Designing a nanobody against a RelE/StbE family toxin

The target is an mRNA interferase of the RelE/StbE family, the toxin of a type II toxin-antitoxin system from Candidatus Collierbacteria. The binder is a 124-residue nanobody.

Target sequence, possibly one domain of the protein: MEIEYPKRFLKAVRNLPLSEQLLLSQKIEIFKNNPQDPKLKTHQLTGKLKHIHSFSLTHSKRVLFVINDSKYIFIAVGSHDQVYR

Starting nanobody: QVQLQESGGGLEQAGDSLRLSCAASGLTVSKLAMGWFRQAPGKEREFVAYIIGNIDFTYYTNSVKGRFTISRDNAKNTVYLQMNSLKPEDTAVYYCARARPGSSDDPFELFDYWGQGTQVTVSS

Predicted structure:
């Protein structure tokens, strides 16, 4: 499995508290094993955004990703307002 | 039986470079957040840098940015701190630490296991 972390995604990670950066690291290991693991609550967005997928970081924060040529590209992390705008 | 063994400390002159090593056993450094802390004489332990290896994310305290580099060698299960342009203010015992996810906002609670430390002394 190949995952890309663009610079803009890593900048968003820097804005997370350390505890959430560590939780993100843990969730990414789960994702590498099974992107559909129930702990992630992964789902595909709807409408114009149907090419974008989401998994849970915290109750209020999510990770957005896309799948391109068998690569996973993590594009955003943050609260609902931060990632869906 | 987690063990973190720091090495590579010593006496250096200002402007010199030094590389610290942290050999780990009982954990996998590429799957965890690892960090370096330091404690100068008469001061509280302070954060220096951490690395989250599975996303290649690094973070540094302001006083070491541009001078220190944290890295890891997965084959050796070892974390490094490359310290360039050393200053007398860098004189301290340097500790390697590992972190696990938790609910605390206190970074010292999140880095919950520590090595024995290695002394770095920088003379002017």
């Amino acid at each position: 499995m190949e995952i890309e972390y663009p610079k803009r995604f890593l900048k968003a990670v820097r804005n997370l508290p350390l505890s959430e950066q560590l939780l993100l690291s843990q969730k990414i290991e789960i994702f590498k094993n099974n992107p559909q693991d129930p702990k992630l609550k992964t789902h595909q967005l709807t409408g114009k955004l149907k090419h974008i997928h989401s998994f849970s970081l915290t109750h209020s924060k999510r990770v957005l990703f896309v799948i391109n040529d068998s690569k996973y590209i993590f594009i955003a992390v943050g609260s609902h307002d931060q990632v869906y705008r | 039986q987690v063990q973190l063994q720091e090495s590579g400390g010593g006496l250096e002159q200002a402007g010199d470079s030094l590389r610290l090593s942290c050999a780990a056993s009982g954990l996998t450094v590429s799957k965890l957040a690892m960090g370096w802390f330091r404690q100068a004489p008469g001061k509280e332990r302070e954060f220096v840098a951490y690395i989250i290896g599975n996303i290649d994310f690094t973070y540094y305290t302001n006083s070491v940015k541009g001078r220190f580099t944290i890295s890891r060698d997965n084959a050796k299960n070892t974390v490094y701190l490359q310290m360039n342009s050393l200053k007398p203010e860098d004189t301290a015992v340097y500790y390697c630490a590992r972190a696990r996810p938790g609910s605390s906002d206190d970074p010292f609670e999140l880095f919950d296991y520590w090595g024995q430390g290695t002394q770095v002394t920088v003379s002017s």

Numbering runs sequentially along each chain and follows no antibody scheme. The site on the target is mostly helical. It mixes hydrophobic side chains, including Val13, Leu18, Leu22 and Leu23, with polar and charged ones, including Arg14, Ser19, Gln21, Ser25 and Glu29. The nanobody's CDR2 loop reaches target residues from Tyr5 to Glu29, while CDR3 lies over the stretch from Leu18 to Gln26.

All structures here are generated by computer, and every effect on binding is predicted from them rather than measured. Each step edits the baseline, the best nanobody so far.

1. The edits are Asp56→Gly and Phe57→Tyr in CDR2, and Asp105→Asn in CDR3. Phe57 rests against target Val13, Arg14 and Gln21, while neither aspartate has a lasting contact. With these edits, the binder is predicted to grip the target better. Tyr57 keeps the same partners, Gly56 has none, and Asn105 hydrogen-bonds to target Ser19 and the backbone of Leu18 and Ser19. Binder Ile55 gains target Leu24 and Ile28, though binder Thr58 loses its backbone bond to target Arg14. The added bonding and hydrophobic burial may explain the gain, but no single edit can be credited. All three enter the baseline.

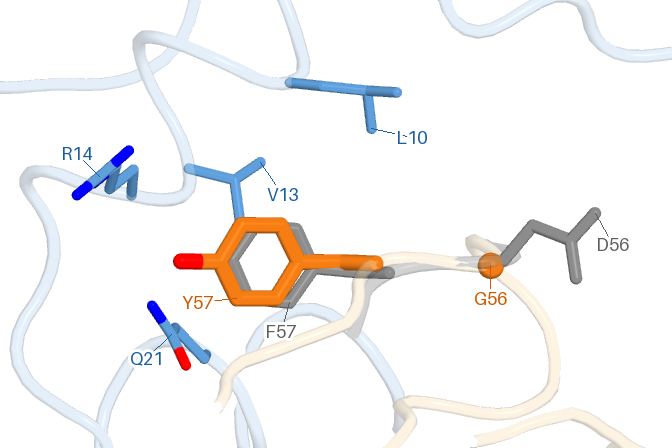
Phe57→Tyr and Asp56→Gly, with old side chains in gray, new in orange, and target Leu10, Val13, Arg14 and Gln21 in blue. Only one of the repeated predictions is pictured each time, with dashes for its possible hydrogen bonds; the text goes by what most predictions agree on, which may be fewer bonds.

2. Tyr50→Arg replaces a CDR2 residue that lies on target Leu18 and hydrogen-bonds to Gln21. This binder is expected to bind far less avidly than the baseline. Its position on the target is too uncertain to assign contacts. A flexible, charged chain is probably a poor substitute for a ring that both covers a leucine and positions a hydroxyl.

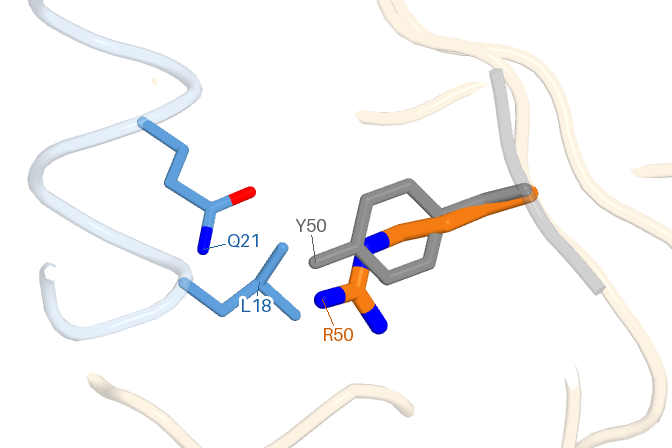
Tyr50→Arg beside target Leu18 and Gln21.

3. This step combines Ser30→Gly in CDR1 with Pro101→Val and Asn105→Asp in CDR3. Ser30 grazes target Glu29, Pro101 sits against Leu22 and Gln26, and Asn105 bonds to Leu18 and Ser19. The variant shows essentially unchanged predicted binding and is not kept. Val101 adds target Leu23, and Gly30 has no stable partner. Asp105 retains the bonds to target Ser19 and meets Pro17, but lacks the bond to Leu18. Small gains and losses may cancel.

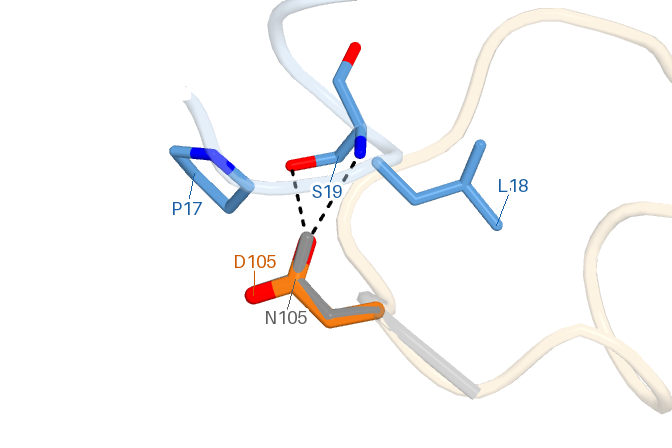
Asn105→Asp with target Pro17, Leu18 and Ser19.

4. Leu110→Phe changes a CDR3 side chain resting on target Leu18 and Leu22. Predicted affinity is greatly diminished versus the baseline. Phe110 touches both leucines and also target Ser19, but binder Asn105 loses its bond to the Ser19 backbone. The larger ring may crowd this part of the loop, a reminder that more contact need not mean a better fit.

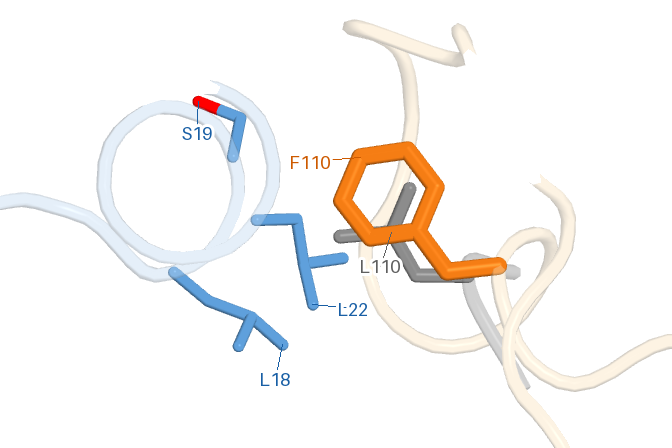
Leu110→Phe with target Leu18, Ser19 and Leu22.

5. The edits are Tyr50→Phe, Ile55→Trp, Tyr57→Gly and, in CDR3, Gly102→Pro. Tyr50 engages target Leu18 and Gln21; Ile55 meets Tyr5, Leu24 and Ile28; Tyr57 covers Val13, Arg14 and Gln21; and Gly102 brushes Ser19. Due to these edits, the modelled interaction is severely undermined. No reliable binding arrangement emerges. Losing a hydroxyl at 50, adding bulk at 55, removing a ring at 57 or stiffening CDR3 could each contribute.

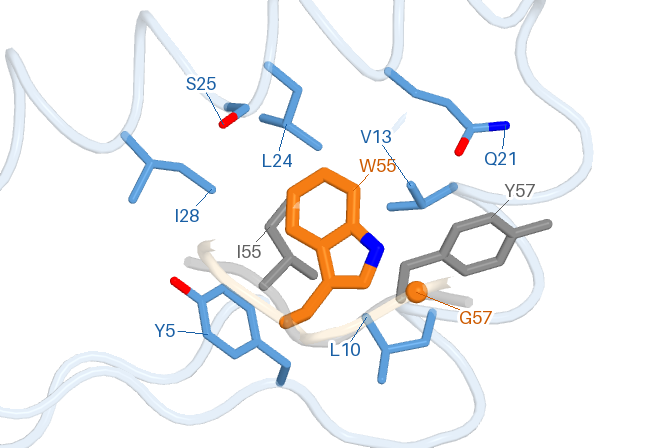
Ile55→Trp and Tyr57→Gly among target Tyr5, Val13, Gln21, Leu24 and Ile28.

6. Tyr57→Phe comes with the CDR3 edits Arg100→Gln, Asn105→Asp and Phe108→Asn. Tyr57 covers target Val13, Arg14 and Gln21, Arg100 grazes Leu22, Asn105 bonds to Leu18 and Ser19, and Phe108 has no consistent partner. With these edits, the predicted grip is much worse. Asp105 preserves the hydrogen bonds, but Phe57 trades target Gln21 for Leu10. Gln21 now bonds to binder Tyr59 instead of Tyr50, and binder Ile55 loses target Leu24. This rearrangement of CDR2 may be the cost, though its cause is not isolated.

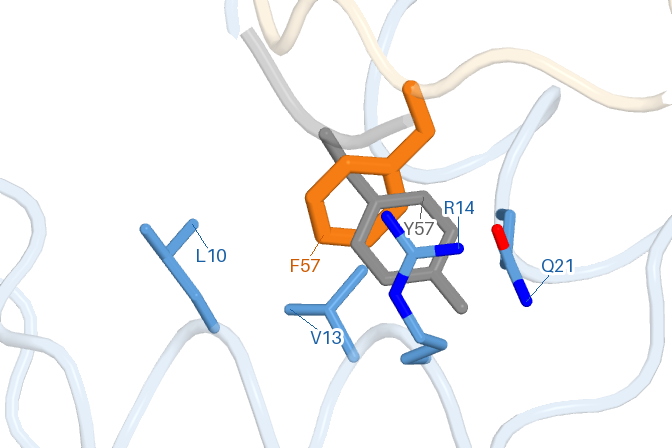
Tyr57→Phe near target Leu10, Val13, Arg14 and Gln21.

7. Tyr57→Trp alone enlarges the ring lying against target Val13, Arg14 and Gln21. The binder is expected to bind much less avidly than the baseline. Trp57 keeps target Val13 but exchanges Arg14 and Gln21 for Tyr5, Leu10 and Leu24. Binder Asn54 loses its hydrogen bonds to target Ser25, and binder Lys31 leaves target Glu29. The indole seems to settle on a more hydrophobic patch at the expense of nearby polar contacts.

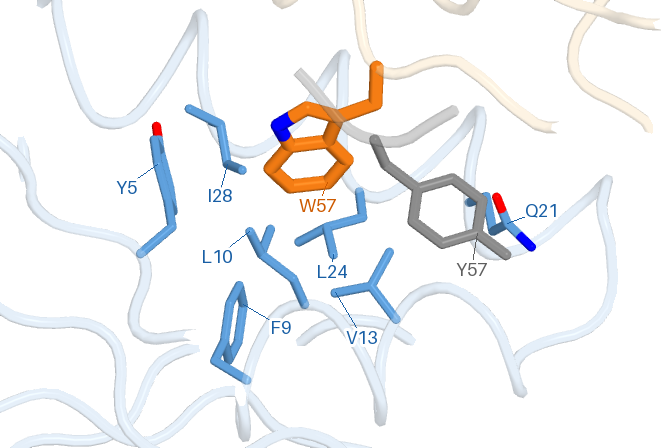
Tyr57→Trp among target Tyr5, Leu10, Val13, Gln21 and Leu24.

8. Tyr57→Val puts a short, branched side chain where the ring meets target Val13, Arg14 and Gln21. The variant shows reduced predicted binding. Val57 touches target Leu10, Val13 and Arg14 but misses Gln21. The other contacts survive, which may be why valine costs less than tryptophan.

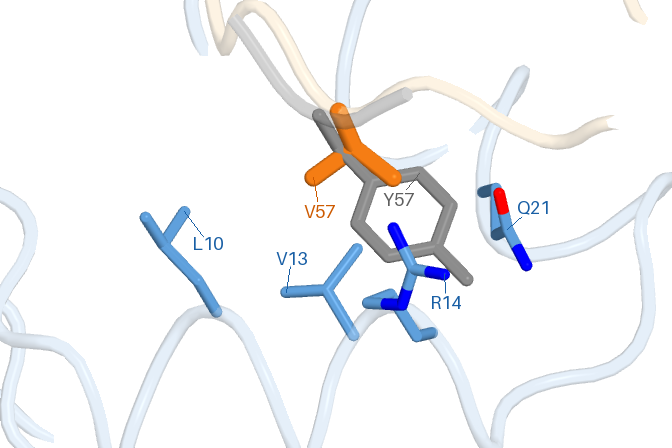
Tyr57→Val with target Leu10, Val13, Arg14 and Gln21.

9. The edits are Tyr50→Ile, Leu110→Gly and Phe111→Tyr. Tyr50 engages target Leu18 and Gln21, Leu110 rests on Leu18 and Leu22, and Phe111 in CDR3 has no lasting contact. Computed affinity falls far below the baseline's. The binder cannot be placed with confidence. One plausible reason is that the edits thin the cover over target Leu18 from both loops while removing a hydrogen-bond partner for Gln21.

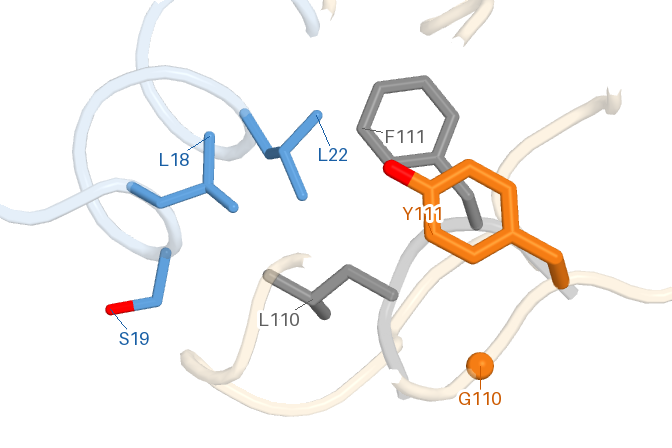
Leu110→Gly and Phe111→Tyr with target Leu18, Ser19 and Leu22.

10. Ala33→Pro in CDR1 joins Pro101→Ile, Ser104→Ile and Leu110→Phe in CDR3. Ala33 and Ser104 skim target Leu22 and Ser19 respectively, Pro101 meets Leu22 and Gln26, and Leu110 meets Leu18 and Leu22. Due to these edits, the predicted interaction is greatly weakened. There is no dependable model of the new contacts. Phe110 is costly alone in step 4 and may be so here, while adding one proline and removing another could reshape the loops.

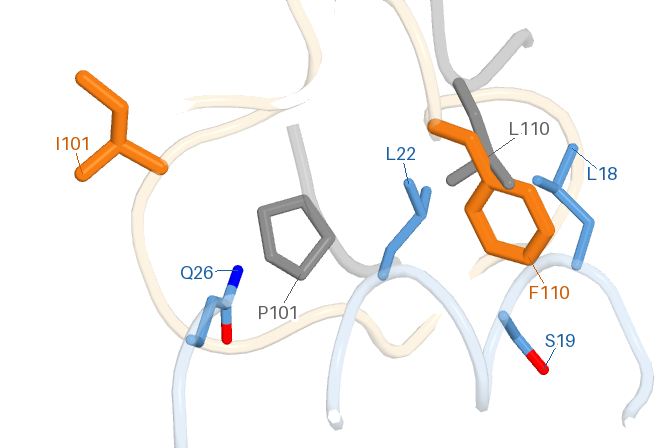
Leu110→Phe and Pro101→Ile with target Leu18, Ser19, Leu22 and Gln26.

11. This step makes Ser30→Thr, Asn54→Ser, Tyr57→Asp and Gly102→Ala. Asn54 in CDR2 nestles against target Ser25 and Glu29 and hydrogen-bonds to both, while Tyr57 covers Val13, Arg14 and Gln21. Ser30 only brushes target Glu29, as Gly102 does Ser19. With these edits, the binder is predicted to grip far worse. Its placement is unresolved. Serine may be too short to reproduce the asparagine's bonds, and aspartate offers target Val13 little hydrophobic surface.

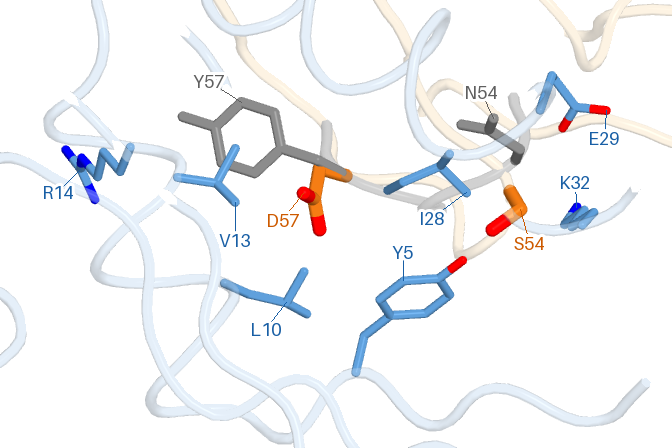
Asn54→Ser and Tyr57→Asp, laid onto the baseline's pose, near target Val13, Arg14, Ile28 and Glu29.

12. Tyr57→Phe accompanies Ser103→Tyr, Asn105→Asp and Asp112→Ser in CDR3. Tyr57 spans target Val13, Arg14 and Gln21, Ser103 grazes Ser19, Asn105 bonds to Leu18 and Ser19, and Asp112 has no regular partner. This binder is expected to bind far less avidly than the baseline. Phe57 retains only target Arg14, and Asp105 merely brushes Ser19. Tyr103 reaches target Leu23, and the backbone of binder Ser104 bonds to target Ser19, but these gains apparently cannot offset losses in both loops.

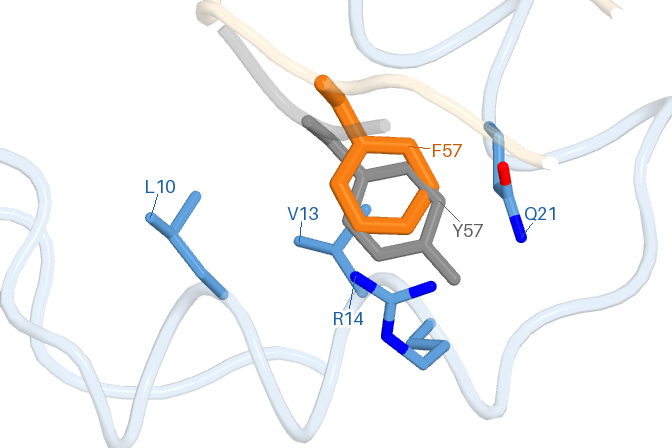
Tyr57→Phe beside target Leu10, Val13, Arg14 and Gln21.

13. Ala99→Gly removes a methyl group from a CDR3 residue in faint contact with target Leu22. The variant shows improved predicted binding and becomes the baseline. Gly99 still only grazes Leu22, but binder Ala33 now settles on that leucine and binder Pro101 reaches target Leu23, while binder Ile52 loses target Gln21. Glycine's small size or backbone freedom probably lets its neighbours fit the helix more closely.

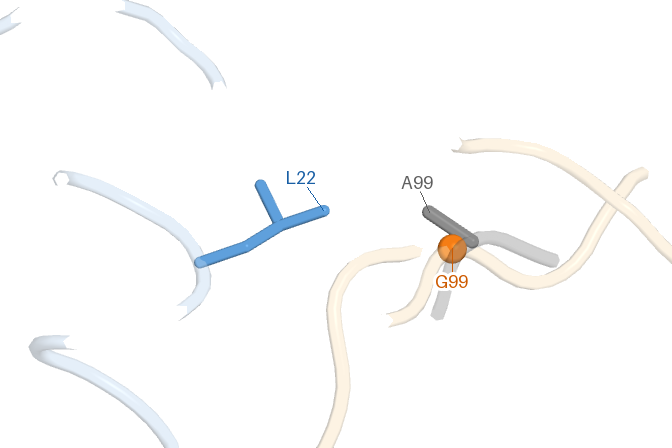
Ala99→Gly beside target Leu22.

14. The edits are Ala33→Val, Met34→Leu, Tyr57→Phe and Asn105→Asp. Ala33 rests on target Leu22, while its CDR1 neighbour Met34 has no stable contact. Tyr57 covers target Val13, Arg14 and Gln21, and Asn105 bonds to Leu18 and Ser19. Predicted affinity is diminished versus the baseline. Val33 keeps target Leu22, but Phe57 loses Gln21 and Asp105 loses the Leu18 backbone. Either loss may matter, consistent with the gain from the opposite edits in step 1.

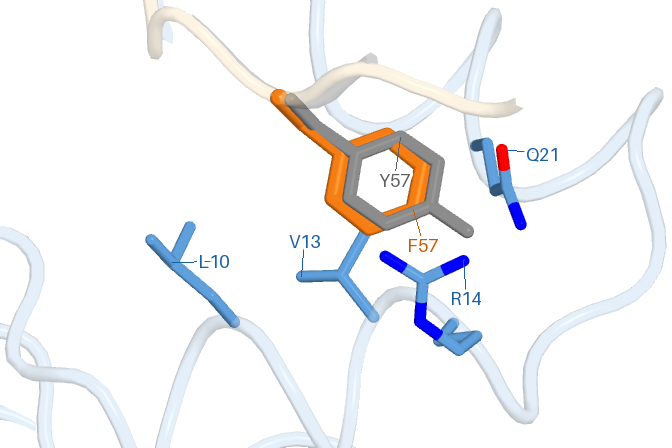
Tyr57→Phe with target Leu10, Val13, Arg14 and Gln21.

15. This step combines Ile55→Arg, Tyr57→Arg, Gly99→Trp and Arg100→Glu. In this baseline Ile55 meets target Tyr5 and Val13, Tyr57 covers Val13, Arg14 and Gln21, and both CDR3 residues skim Leu22. Due to these edits, the computed interaction is strongly undermined. No trustworthy complex results. The new arginines would bring positive charge to a largely hydrophobic patch beside target Arg14, and tryptophan may not fit where glycine is preferred to alanine.

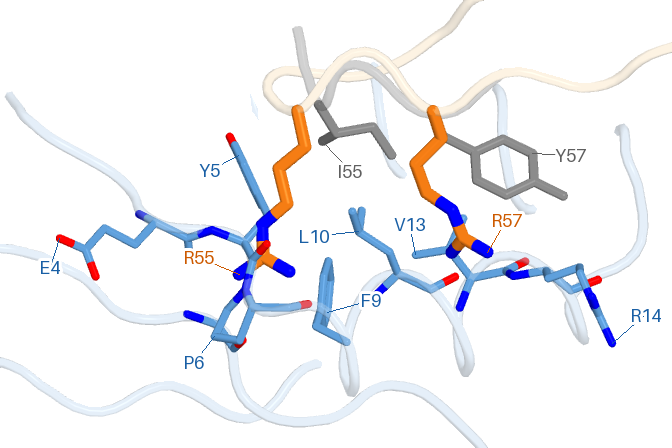
Ile55→Arg and Tyr57→Arg, laid onto the baseline's pose, near target Tyr5, Phe9, Leu10, Val13 and Arg14.

16. The edits are Leu32→Phe in CDR1, Tyr50→Arg, Tyr57→Leu and Arg100→Gln. Leu32 and Arg100 lightly touch target Ser25 and Leu22 respectively, and the tyrosines together engage Val13, Arg14, Leu18 and Gln21. With these edits, the modelled grip is worse. Arg50 still lies on target Leu18, and Leu57 meets Leu10, Val13 and Arg14, but neither holds Gln21. Binder Asn54 also loses part of its hold on target Ser25. These losses likely outweigh the restored bond from binder Thr58 to target Arg14. The contacts do not explain why the drop is milder than in step 2.

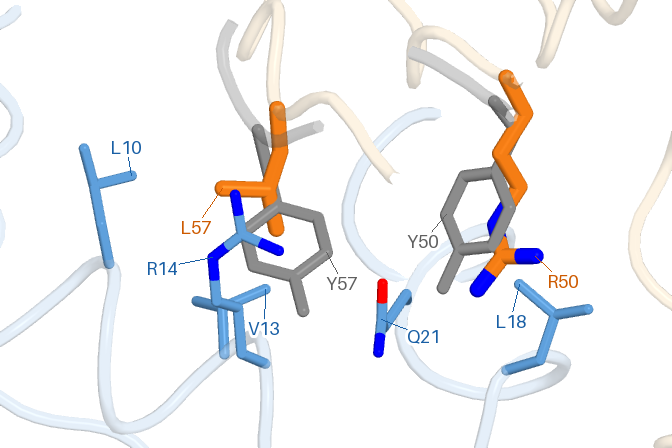
Tyr57→Leu and Tyr50→Arg with target Leu10, Val13, Arg14, Leu18 and Gln21.

17. Arg100→Leu removes a charge from a residue that only grazes target Leu22. The binder is expected to bind about as avidly as the baseline, which stays in place. Leu100 makes the same marginal contact, and binder Ile52 regains target Gln21. The side chain at 100 probably contributes little to the interface.

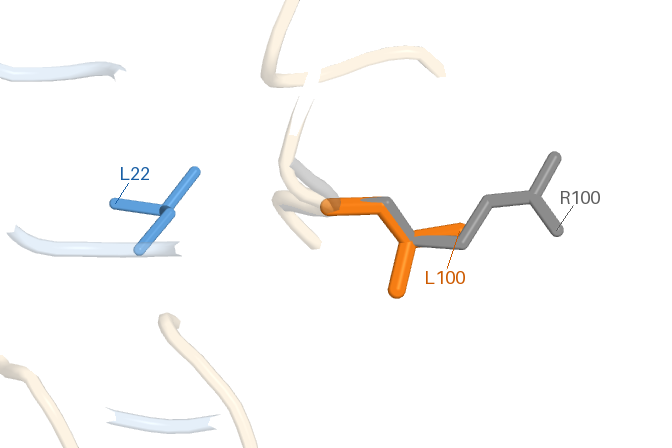
Arg100→Leu beside target Leu22.

18. Leu110→Ala shortens a side chain that now rests on target Leu18 and Ser19. The variant shows roughly unchanged predicted binding and is not adopted. Ala110 still reaches target Leu18, though binder Ala33 and Pro101 lose target Leu22 and Leu23 respectively. A methyl group appears to be enough here.

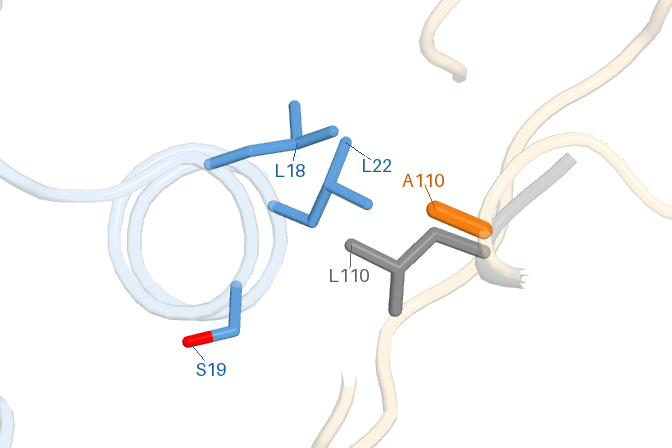
Leu110→Ala with target Leu18, Ser19 and Leu22.

19. Arg100→Leu and Leu110→Ala return together with Ser103→Asp and Phe108→Leu. Arg100 skims target Leu22, Leu110 rests on Leu18 and Ser19, and the other two have no lasting contact. Predicted affinity is improved over the baseline, and all four edits are kept. Ala110 holds target Leu18, Leu100 and Asp103 just brush Leu22 and Ser19 respectively, and Leu108 has no steady partner. Binder Ala33 loses target Leu22. These contacts do not explain the gain. Since the edits at 100 and 110 are each about neutral alone, it may come from the other two or from the combination.

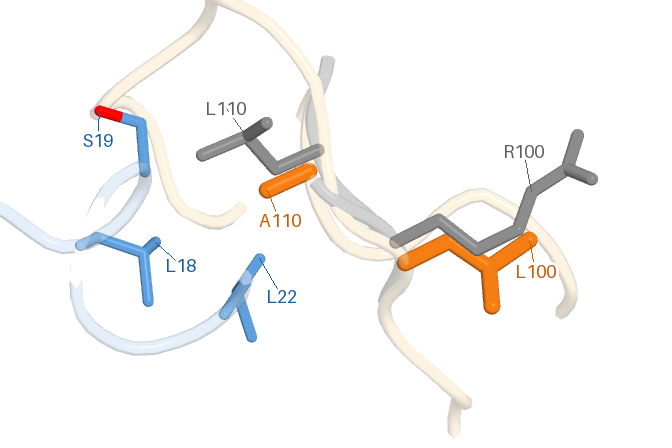
Leu110→Ala and Arg100→Leu with target Leu18, Ser19 and Leu22.

The best design is the product of step 19. It carries Asp56→Gly, Phe57→Tyr, Ala99→Gly, Arg100→Leu, Ser103→Asp, Asp105→Asn, Phe108→Leu and Leu110→Ala. It is predicted to bind far better than the starting nanobody, and its interface is modelled with confidence.

Final nanobody: QVQLQESGGGLEQAGDSLRLSCAASGLTVSKLAMGWFRQAPGKEREFVAYIIGNIGYTYYTNSVKGRFTISRDNAKNTVYLQMNSLKPEDTAVYYCARGLPGDSNDPLEAFDYWGQGTQVTVSS

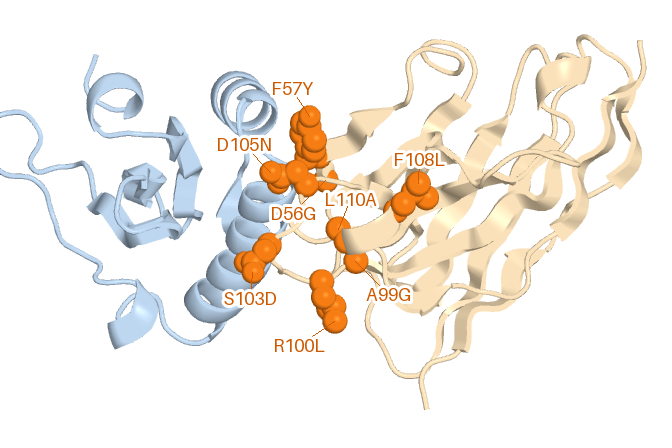
The final complex, with the target in pale blue, the binder in pale orange and side chains that differ from the start as orange spheres.

In CDR2, the predictions favor tyrosine at 50, covering target Leu18 and bonding to Gln21, and tyrosine at 57, spanning target Val13, Arg14 and Gln21. Every variant that replaces either fares worse. Between them, the best design keeps Asn54 to hydrogen-bond with target Ser25 and Glu29, and the aliphatic Ile55 against target Tyr5, Leu24 and Ile28, although neither is tested alone.

In CDR3, the predictions favor glycine at 99 and compact nonpolar residues over the target's leucines: binder Pro101 on Leu22 and Leu23, and binder Pro107 with alanine or leucine at 110 on Leu18. Position 105 suits a hydrogen-bonding side chain for target Ser19 and the adjoining backbone, with asparagine in the best design and aspartate tolerated in one combination. Position 100 is more permissive. The edits to avoid are arginine at 50, tryptophan or valine at 57, phenylalanine at 110, and combinations that alter several central contacts at once.